The target is a DUF559 domain-containing protein from Eubacteriales.

Target sequence: MTQDKIRQMLEELEIPFRYHHFSQKEMEDIPLPIAVWIIPGTENFHADGQTYHRIRKLEIELYTDDKDWELEEKLENILTKHGIAWEQTASEWLQSEKMWESLYEMEV

Starting minibinder sequence: GRRSIRLTLRIFYRRLPPPSRPEVSESFERIGEDGDDERMERLANELEENPDLTPEQYAEIFIEFLQ

The predicted pose of the binder on its target:
């Protein structure tokens, strides 16, 4: 799945999202909820010195004021609709930030 | 505000390679509790000025600022 396709998919969530990070300036003006997405690595299958397949690791982070079951379900449904096997690796309160963080990992 | 600075730092903290996170975790939480806004802002500015670093390079910045 290309990064353009990933971006188009995440638009369906209808909240602000950025690759890797938000700028500090943006953070001052953008209310929660927000999402961050990361492609930390790509697995490649090679034959005769050429890349044959690309499997991208994708991480999605949700930041909300409180645990937002509806938003989490919306993201999960979007991912499932696109044929992605996702795993929620954490959903927890961040005391120092006073907000909720939900973390997802998948291959795309 | 202070919340936006903390969230900025949390997001960059998540860019650290997982093996590096325990080394940083206690100090990162302590800065938030101490209310050292100037130090948090300097760290946030440093991270943002260097958007193309490797995860290991981000960890180095966190460790230096948290010492």
């Amino acid at each position: 799945m290309t990064q353009d396709k990933i971006r188009q998919m995440l638009e369906e969530l209808e909240i602000p999202f950025r690759y890797h990070h938000f700028s500090q300036k943006e953070m001052e003006d953008i209310p929660l909820p927000i999402a961050v997405w990361i492609i930390p690595g790509t697995e490649n299958f090679h034959a005769d010195g050429q890349t044959y397949h690309r499997i991208r690791k994708l991480e999605i982070e949700l930041y909300t004021d409180d645990k937002d079951w509806e938003l989490e379900e919306k993201l999960e449904n979007i991912l499932t609709k696109h044929g992605i096997a996702w795993e929620q690796t954490a959903s927890e309160w961040l005391q120092s930030e006073k907000m909720w963080e939900s973390l997802y990992e998948m291959e795309v | 505000g202070r919340r936006s600075i903390r969230l900025t730092l949390r997001i960059f903290y998540r860019r650290l390679p997982p093996p590096s996170r325990p080394e940083v975790s206690e100090s990162f939480e302590r800065i938030g509790e101490d209310g050292d806004d100037e130090r948090m802002e300097r760290l946030a500015n440093e991270l943002e000025e260097n958007p193309d670093l490797t995860p290991e390079q981000y960890a180095e910045i966190f460790i230096e600022f948290l010492q």

Every structure and effect described here was predicted by computer, not measured.

## Candidate 1: G1S/L7R/G32I

In the binder's first helix, L7 lay against target M27, Y63 and M99. Terminal G1 grazed target E28, and G32 in helix 2 had no lasting contact. With G1S/L7R/G32I in place, the binder was predicted to outbind the starting design, and it became the reference.

R7 lay along target M27, L32, E97 and M99 and hydrogen-bonded to the backbone of E97 and K98. S1 hydrogen-bonded to target E28, while I32 only brushed target S96. Arginine plausibly suited the site by combining a long nonpolar stem with a hydrogen-bonding tip, although no substitution was tested alone.

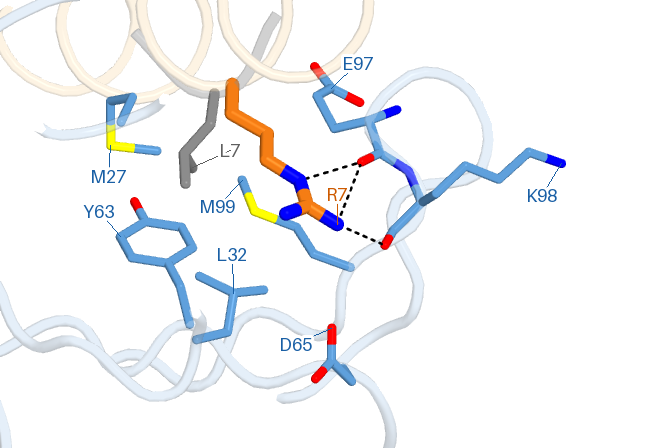
L7R near target M27, L32, E97, K98 and M99, with the old side chain gray, the new one orange and target residues blue. Dashes in these pictures mark polar contacts in a single prediction; only those that persist from model to model count as bonds in the text.

## Candidate 2: S1G/R7L/E41Y

S1G/R7L reversed the changes beside target E28 and E97, and E41Y replaced a helix 3 residue that skimmed target Q24. Against the target, this form was predicted to perform far worse than the reference.

Y41 rested on target Q24, but the hydrogen bonds from binder positions 1 and 7 vanished. I32 was still present, suggesting that the earlier gain owed more to S1 or R7, unless the tyrosine itself was harmful.

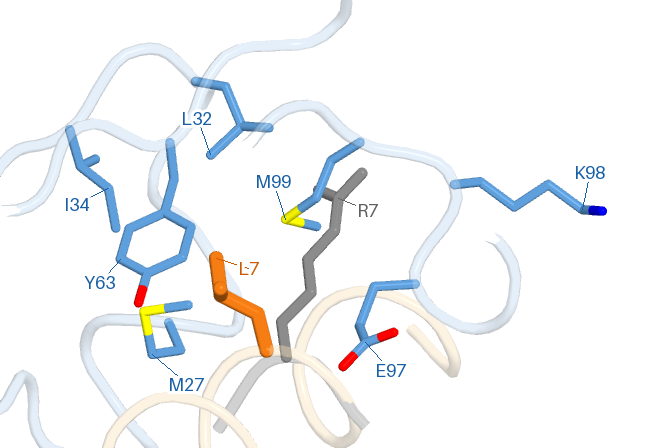
R7L among target M27, L32, Y63, E97 and M99.

## Candidate 3: S4I/R7Q/R14W

Along helix 1, S4 touched target M27 and hydrogen-bonded to E28, R7 held the target backbone, and R14 formed a salt bridge with target E101. As for S4I/R7Q/R14W, the binder ended up with much weaker predicted binding.

No reliable complex emerged, so new contacts could not be read. Removing two arginines from a helix facing acidic target residues was a plausible cause.

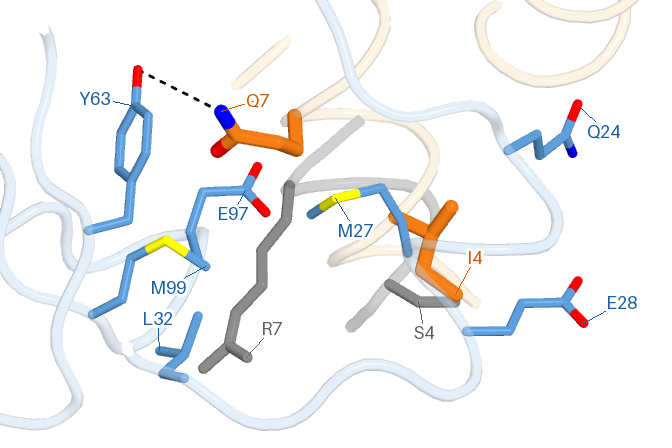
R7Q and S4I near target M27, E28, E97 and M99.

## Candidate 4: R14K/N45L

Besides pairing with target E101, R14 leaned on E61, while N45 in helix 3 hydrogen-bonded to target Q24. For the R14K/N45L variant, predicted affinity fell relative to the reference.

K14 kept the salt bridge and met target L103, but left E61. L45 lost touch with the target, although binder S4 and T8 picked up hydrogen bonds to Q24. Either lysine's smaller charged tip or the loss of asparagine's amide could have been responsible.

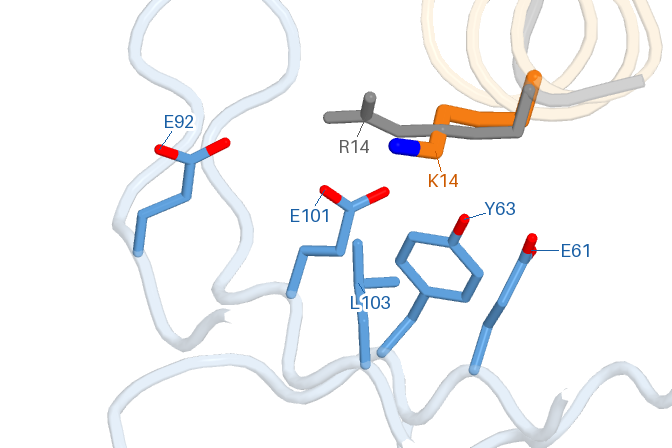
R14K beside target E61, E92, E101 and L103.

## Candidate 5: I5K/R7Q/R15G

In helix 1, I5 brushed target Q24 and R7 bonded to target E97 and K98. R15 touched target H20 and I38, bonding to the H20 backbone and forming a salt bridge with E61. With I5K/R7Q/R15G in place, the modelled binder fell far short of the reference.

Its placement on the target was uncertain. Glutamine has less reach than arginine, and glycine both removes the side chain and destabilizes helices, so two anchors may have gone together.

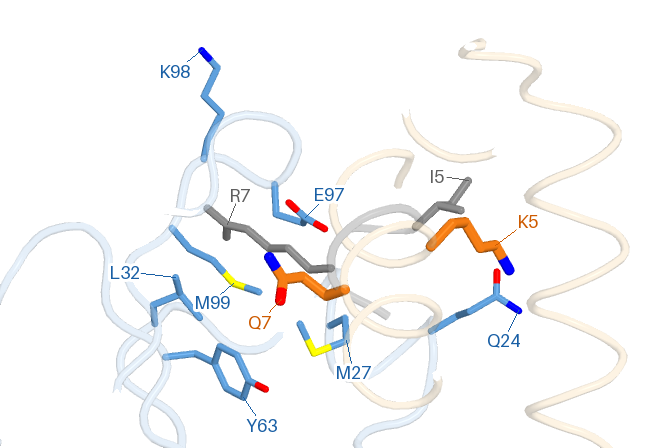
R7Q and I5K, laid onto the earlier design's pose, near target Q24, M27, E97 and M99.

## Candidate 6: T8V/R14S

T8 made glancing contact with target F22, S23, Q24 and M27, and R14 paired with target E101. Against the target, the T8V/R14S form performed much worse than the reference in the prediction.

No dependable binding mode was found. Valine is about the size of threonine, whereas serine lacks arginine's length and charge, making R14S the likelier cause.

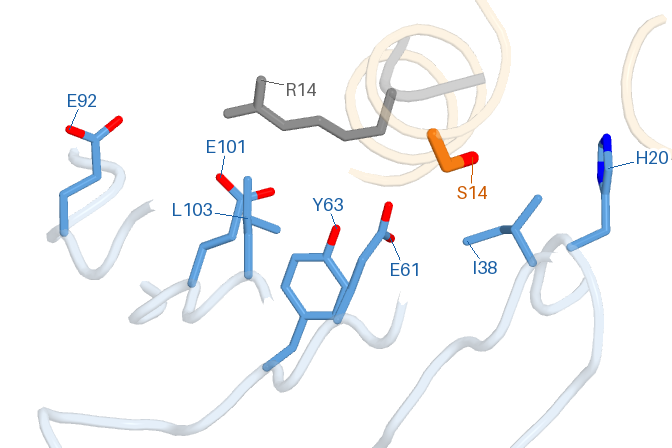
R14S, laid onto the earlier design's pose, facing target E61, E92 and E101.

## Candidate 7: S4A/E29T/E41Q

S4 sat against target M27 and E28, hydrogen-bonding to the latter. E29 in helix 2 had no persistent contact, and E41 grazed target Q24. As for S4A/E29T/E41Q, the binder came out with better predicted binding and became the reference.

A4 kept both neighbours without the hydrogen bond, Q41 gained a hydrogen bond to target Q24, and T29 stayed clear of the target. The new bond, alanine's preference for helices and the removal of two negative charges near an acidic target could each have helped.

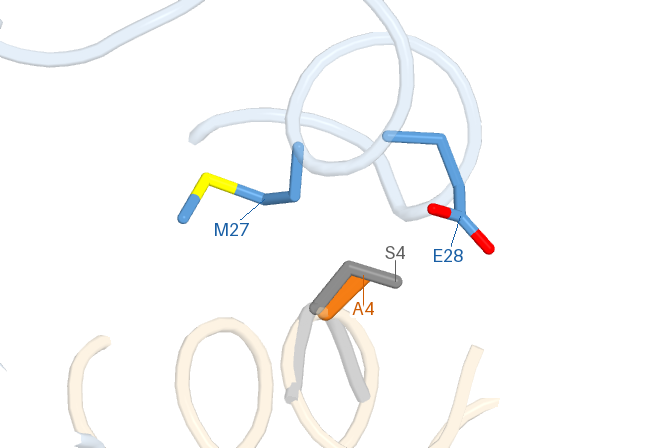
S4A next to target M27 and E28.

## Candidate 8: A4R/R7D/Y58L

A4 nestled against target M27 and E28, R7 bonded to target E97 and K98, and Y58 in helix 4 rested on target H20. For the A4R/R7D/Y58L variant, computed affinity dropped sharply.

The complex was too uncertain to interpret. Aspartate at binder position 7 would be short, unable to donate arginine's hydrogen bonds and probably repelled by target E97, though the other substitutions may also have mattered.

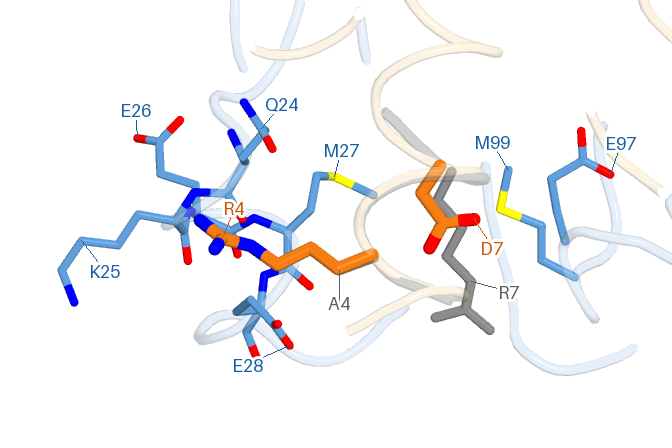
R7D and A4R, laid onto the earlier design's pose, near target M27, E28, E97 and M99.

## Candidate 9: Q41E/N45H/E48F

Q41, N45 and E48, on successive turns of helix 3, all hydrogen-bonded to target Q24, and E48 also reached its backbone and touched S23. With Q41E/N45H/E48F in place, the binder was expected to underperform the reference by a wide margin.

E41 and H45 made no stable contact, and binder A44 slipped away from target Q24. F48 lay against target H21, S23 and Q24, but this added surface apparently could not replace the hydrogen bonds.

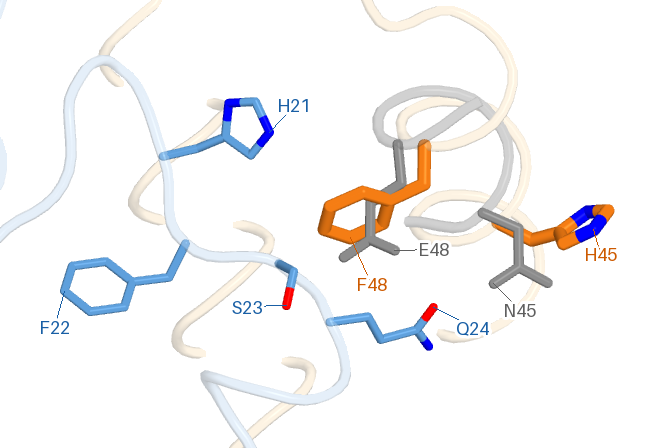
E48F and N45H near target H21, F22, S23 and Q24.

## Candidate 10: R10N/I11V/F12R

In the middle of helix 1, R10 lay across target L94 and M99 and formed a salt bridge with E97. I11 sat among target H21, M27, V36 and Y63, and F12 covered target H20 and H21. Against the target, the R10N/I11V/F12R form was computed to perform far worse than the reference.

It could not be placed with confidence. Losing a salt bridge, shrinking a central hydrophobic residue and exchanging a ring for a charge probably undermined the core of the interface.

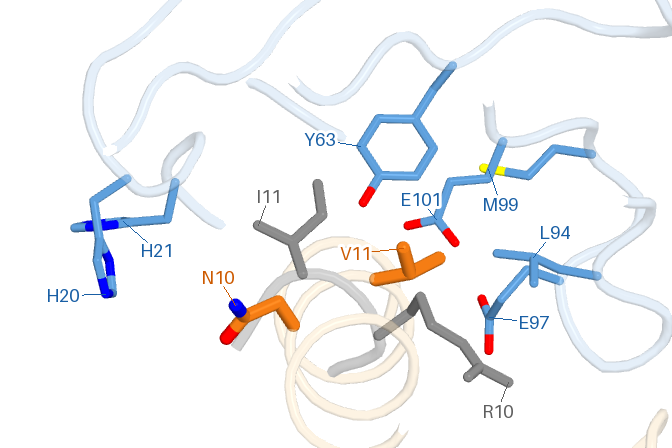
I11V and R10N near target H21, Y63, L94, E97 and M99.

## Candidate 11: R15M/E48D

R15 linked the target's H20 backbone with its E61 side chain, and E48 bonded to target Q24. As for R15M/E48D, the binder was left with much poorer predicted binding.

M15 touched target H20, V36, I38 and E61 but made neither the hydrogen bond nor the salt bridge. D48 kept only the bond to the target Q24 backbone, and binder A44 and N45 lost hold of that residue. Methionine filled the space, which suggested that position 15 also needed arginine's charged tip.

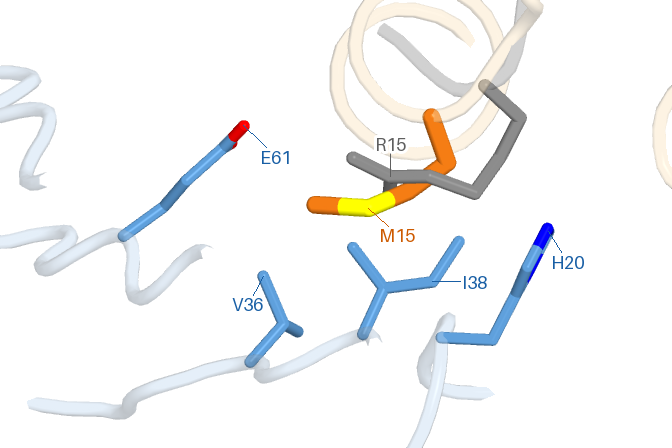
R15M among target H20, V36, I38 and E61.

## Candidate 12: A4F/F12L/E48H

A4 adjoined target M27 and E28, F12 covered target H20 and H21, and E48 bonded to target Q24. For the A4F/F12L/E48H variant, predicted affinity fell steeply.

No trustworthy arrangement resulted. Phenylalanine may have crowded position 4, leucine lacked a flat ring to lay against the histidines, and H48 may have disturbed the bonds to target Q24.

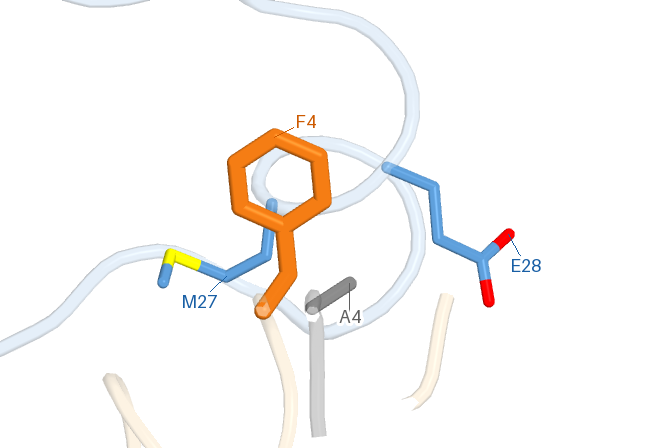
A4F beside target M27 and E28.

## Candidate 13: F12W/F28H/N45G

F12 rested on target H20 and H21, binder F28 in helix 2 just reached target E97, and N45 bonded to target Q24. With F12W/F28H/N45G in place, the binder appeared in the model to lag far behind the reference.

Its position was again unresolved. Tryptophan may have been too large, but a more polar residue at 28 and a glycine within helix 3 could equally have unsettled the binder's fold.

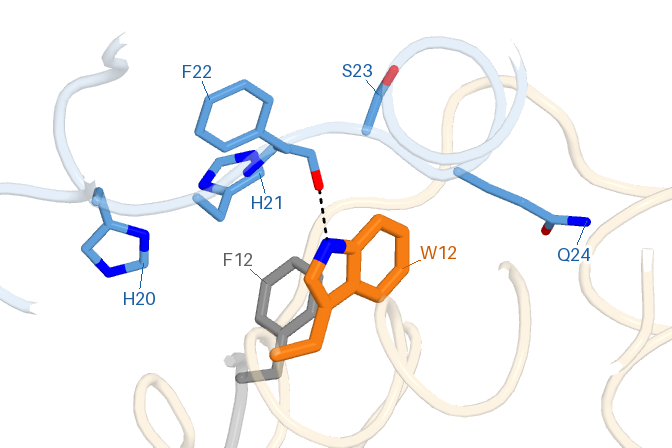
F12W near target H20, H21 and F22.

## Candidate 14: T8M/S27L

T8 in helix 1 touched target Q24, while binder S27 in helix 2 had no regular contact. Against the target, the T8M/S27L form was predicted to perform better than the reference, and it took over that role.

M8 kept the contact with target Q24 and extended to M27, probably adding hydrophobic packing with its long, flexible side chain. Binder L27 remained off the interface, so any contribution from it was presumably indirect.

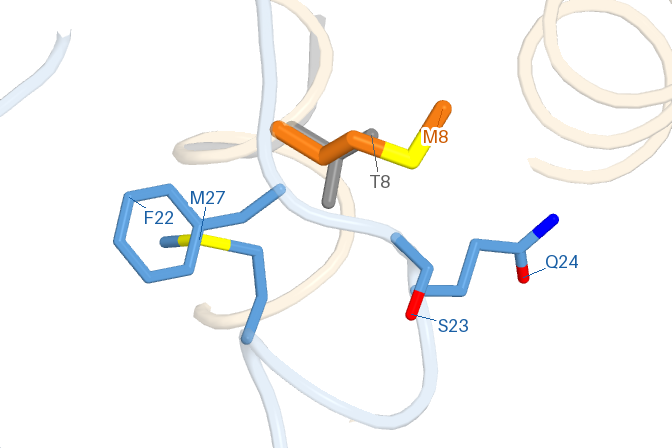
T8M near target F22, S23, Q24 and M27.

## Candidate 15: I5V/R6A/E48D

I5 now had no lasting contact, R6 hydrogen-bonded to the target S96 backbone, and E48 touched target S23 and bonded to Q24. As for I5V/R6A/E48D, the binder was predicted to bind about as well as before, and the reference was kept.

V5 grazed target Q24, A6 grazed target S96 and E97, and binder R7 gained a salt bridge with target D65. D48 preserved the hydrogen bonds to target Q24. R6 therefore seemed dispensable, and the tolerance of E48D here pointed to R15M as the main problem in candidate 11.

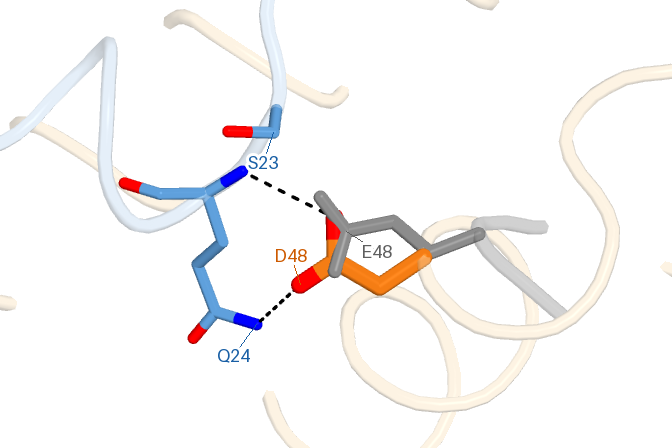
E48D beside target S23 and Q24.

## Candidate 16: A4Q/M8F/F12Q

A4 touched target M27 and E28, M8 spanned target Q24 and M27, and F12 covered target H20 and H21. For the A4Q/M8F/F12Q variant, modelled affinity declined relative to the reference.

Q4 retained alanine's neighbours and F8 spread onto target F22 and S23. However, Q12 lost target H20, and binder S1 lost a hydrogen bond to target E28. The broader contact at position 8 apparently did not offset these losses.

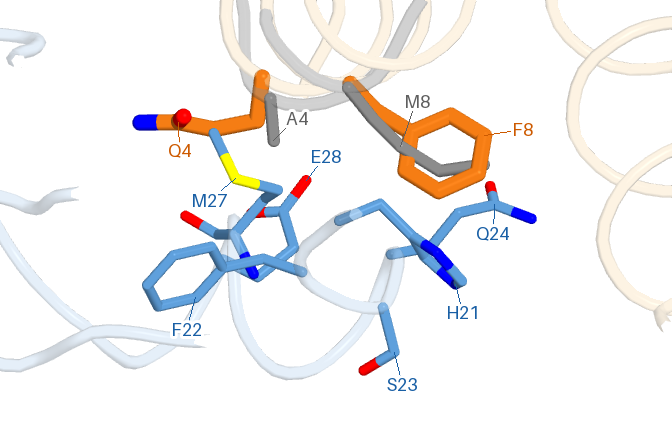
M8F and A4Q near target F22, S23, Q24, M27 and E28.

## Candidate 17: R10K/I11L/R14A

R10 paired with target E97, I11 sat among target H21, M27, V36 and Y63, and R14 now bridged target E92 and E101. With R10K/I11L/R14A in place, the binder was predicted to underperform the reference badly.

No credible complex formed in the model. R14A removed the charge facing the glutamates, a likely cost, so the milder R10K and I11L could not be judged separately.

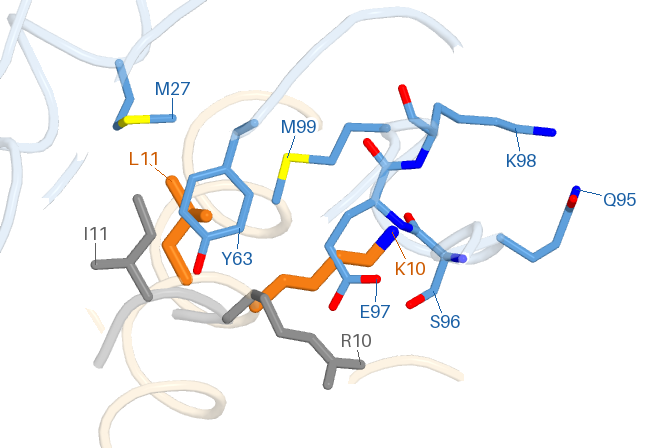
I11L and R10K, laid onto the earlier design's pose, near target M27, Y63, E97 and M99.

## What the predictions favored

Candidate 14 was the best design overall, carrying G1S/S4A/L7R/T8M/S27L/E29T/G32I/E41Q. Its interface was modelled with confidence, and it was predicted to bind far better than the starting design.

Final sequence: SRRAIRRMLRIFYRRLPPPSRPEVSELFTRIIEDGDDERMQRLANELEENPDLTPEQYAEIFIEFLQ

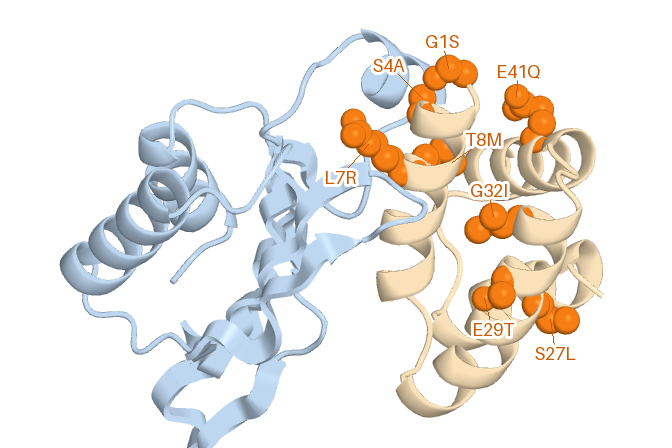
The final complex, with the target pale blue, the binder pale orange and side chains that differ from the start shown as orange spheres.

The predictions favored a first helix with arginines around a hydrophobic centre. R7 reached the backbone of target E97 and K98, R10 paired with target E97, R14 with target E92 and E101, and R15 with target E61 and the H20 backbone. Between them, I11 sat by target V36 and Y63, F12 covered target H20 and H21, and M8 reached target M27. A small residue at position 4 and serine at position 1 suited the edge by target E28.

On helix 3, the predictions favored hydrogen-bonding side chains around target Q24: Q41, N45, and glutamate or possibly aspartate at 48. Binder positions 5 and 6 looked more forgiving.

They disfavored replacing the four anchoring arginines, changing I11 or F12, adding bulk at position 4, and trading the bonds to target Q24 for nonpolar contact. Because substitutions always came in groups, these patterns were better supported than the verdict on any single residue.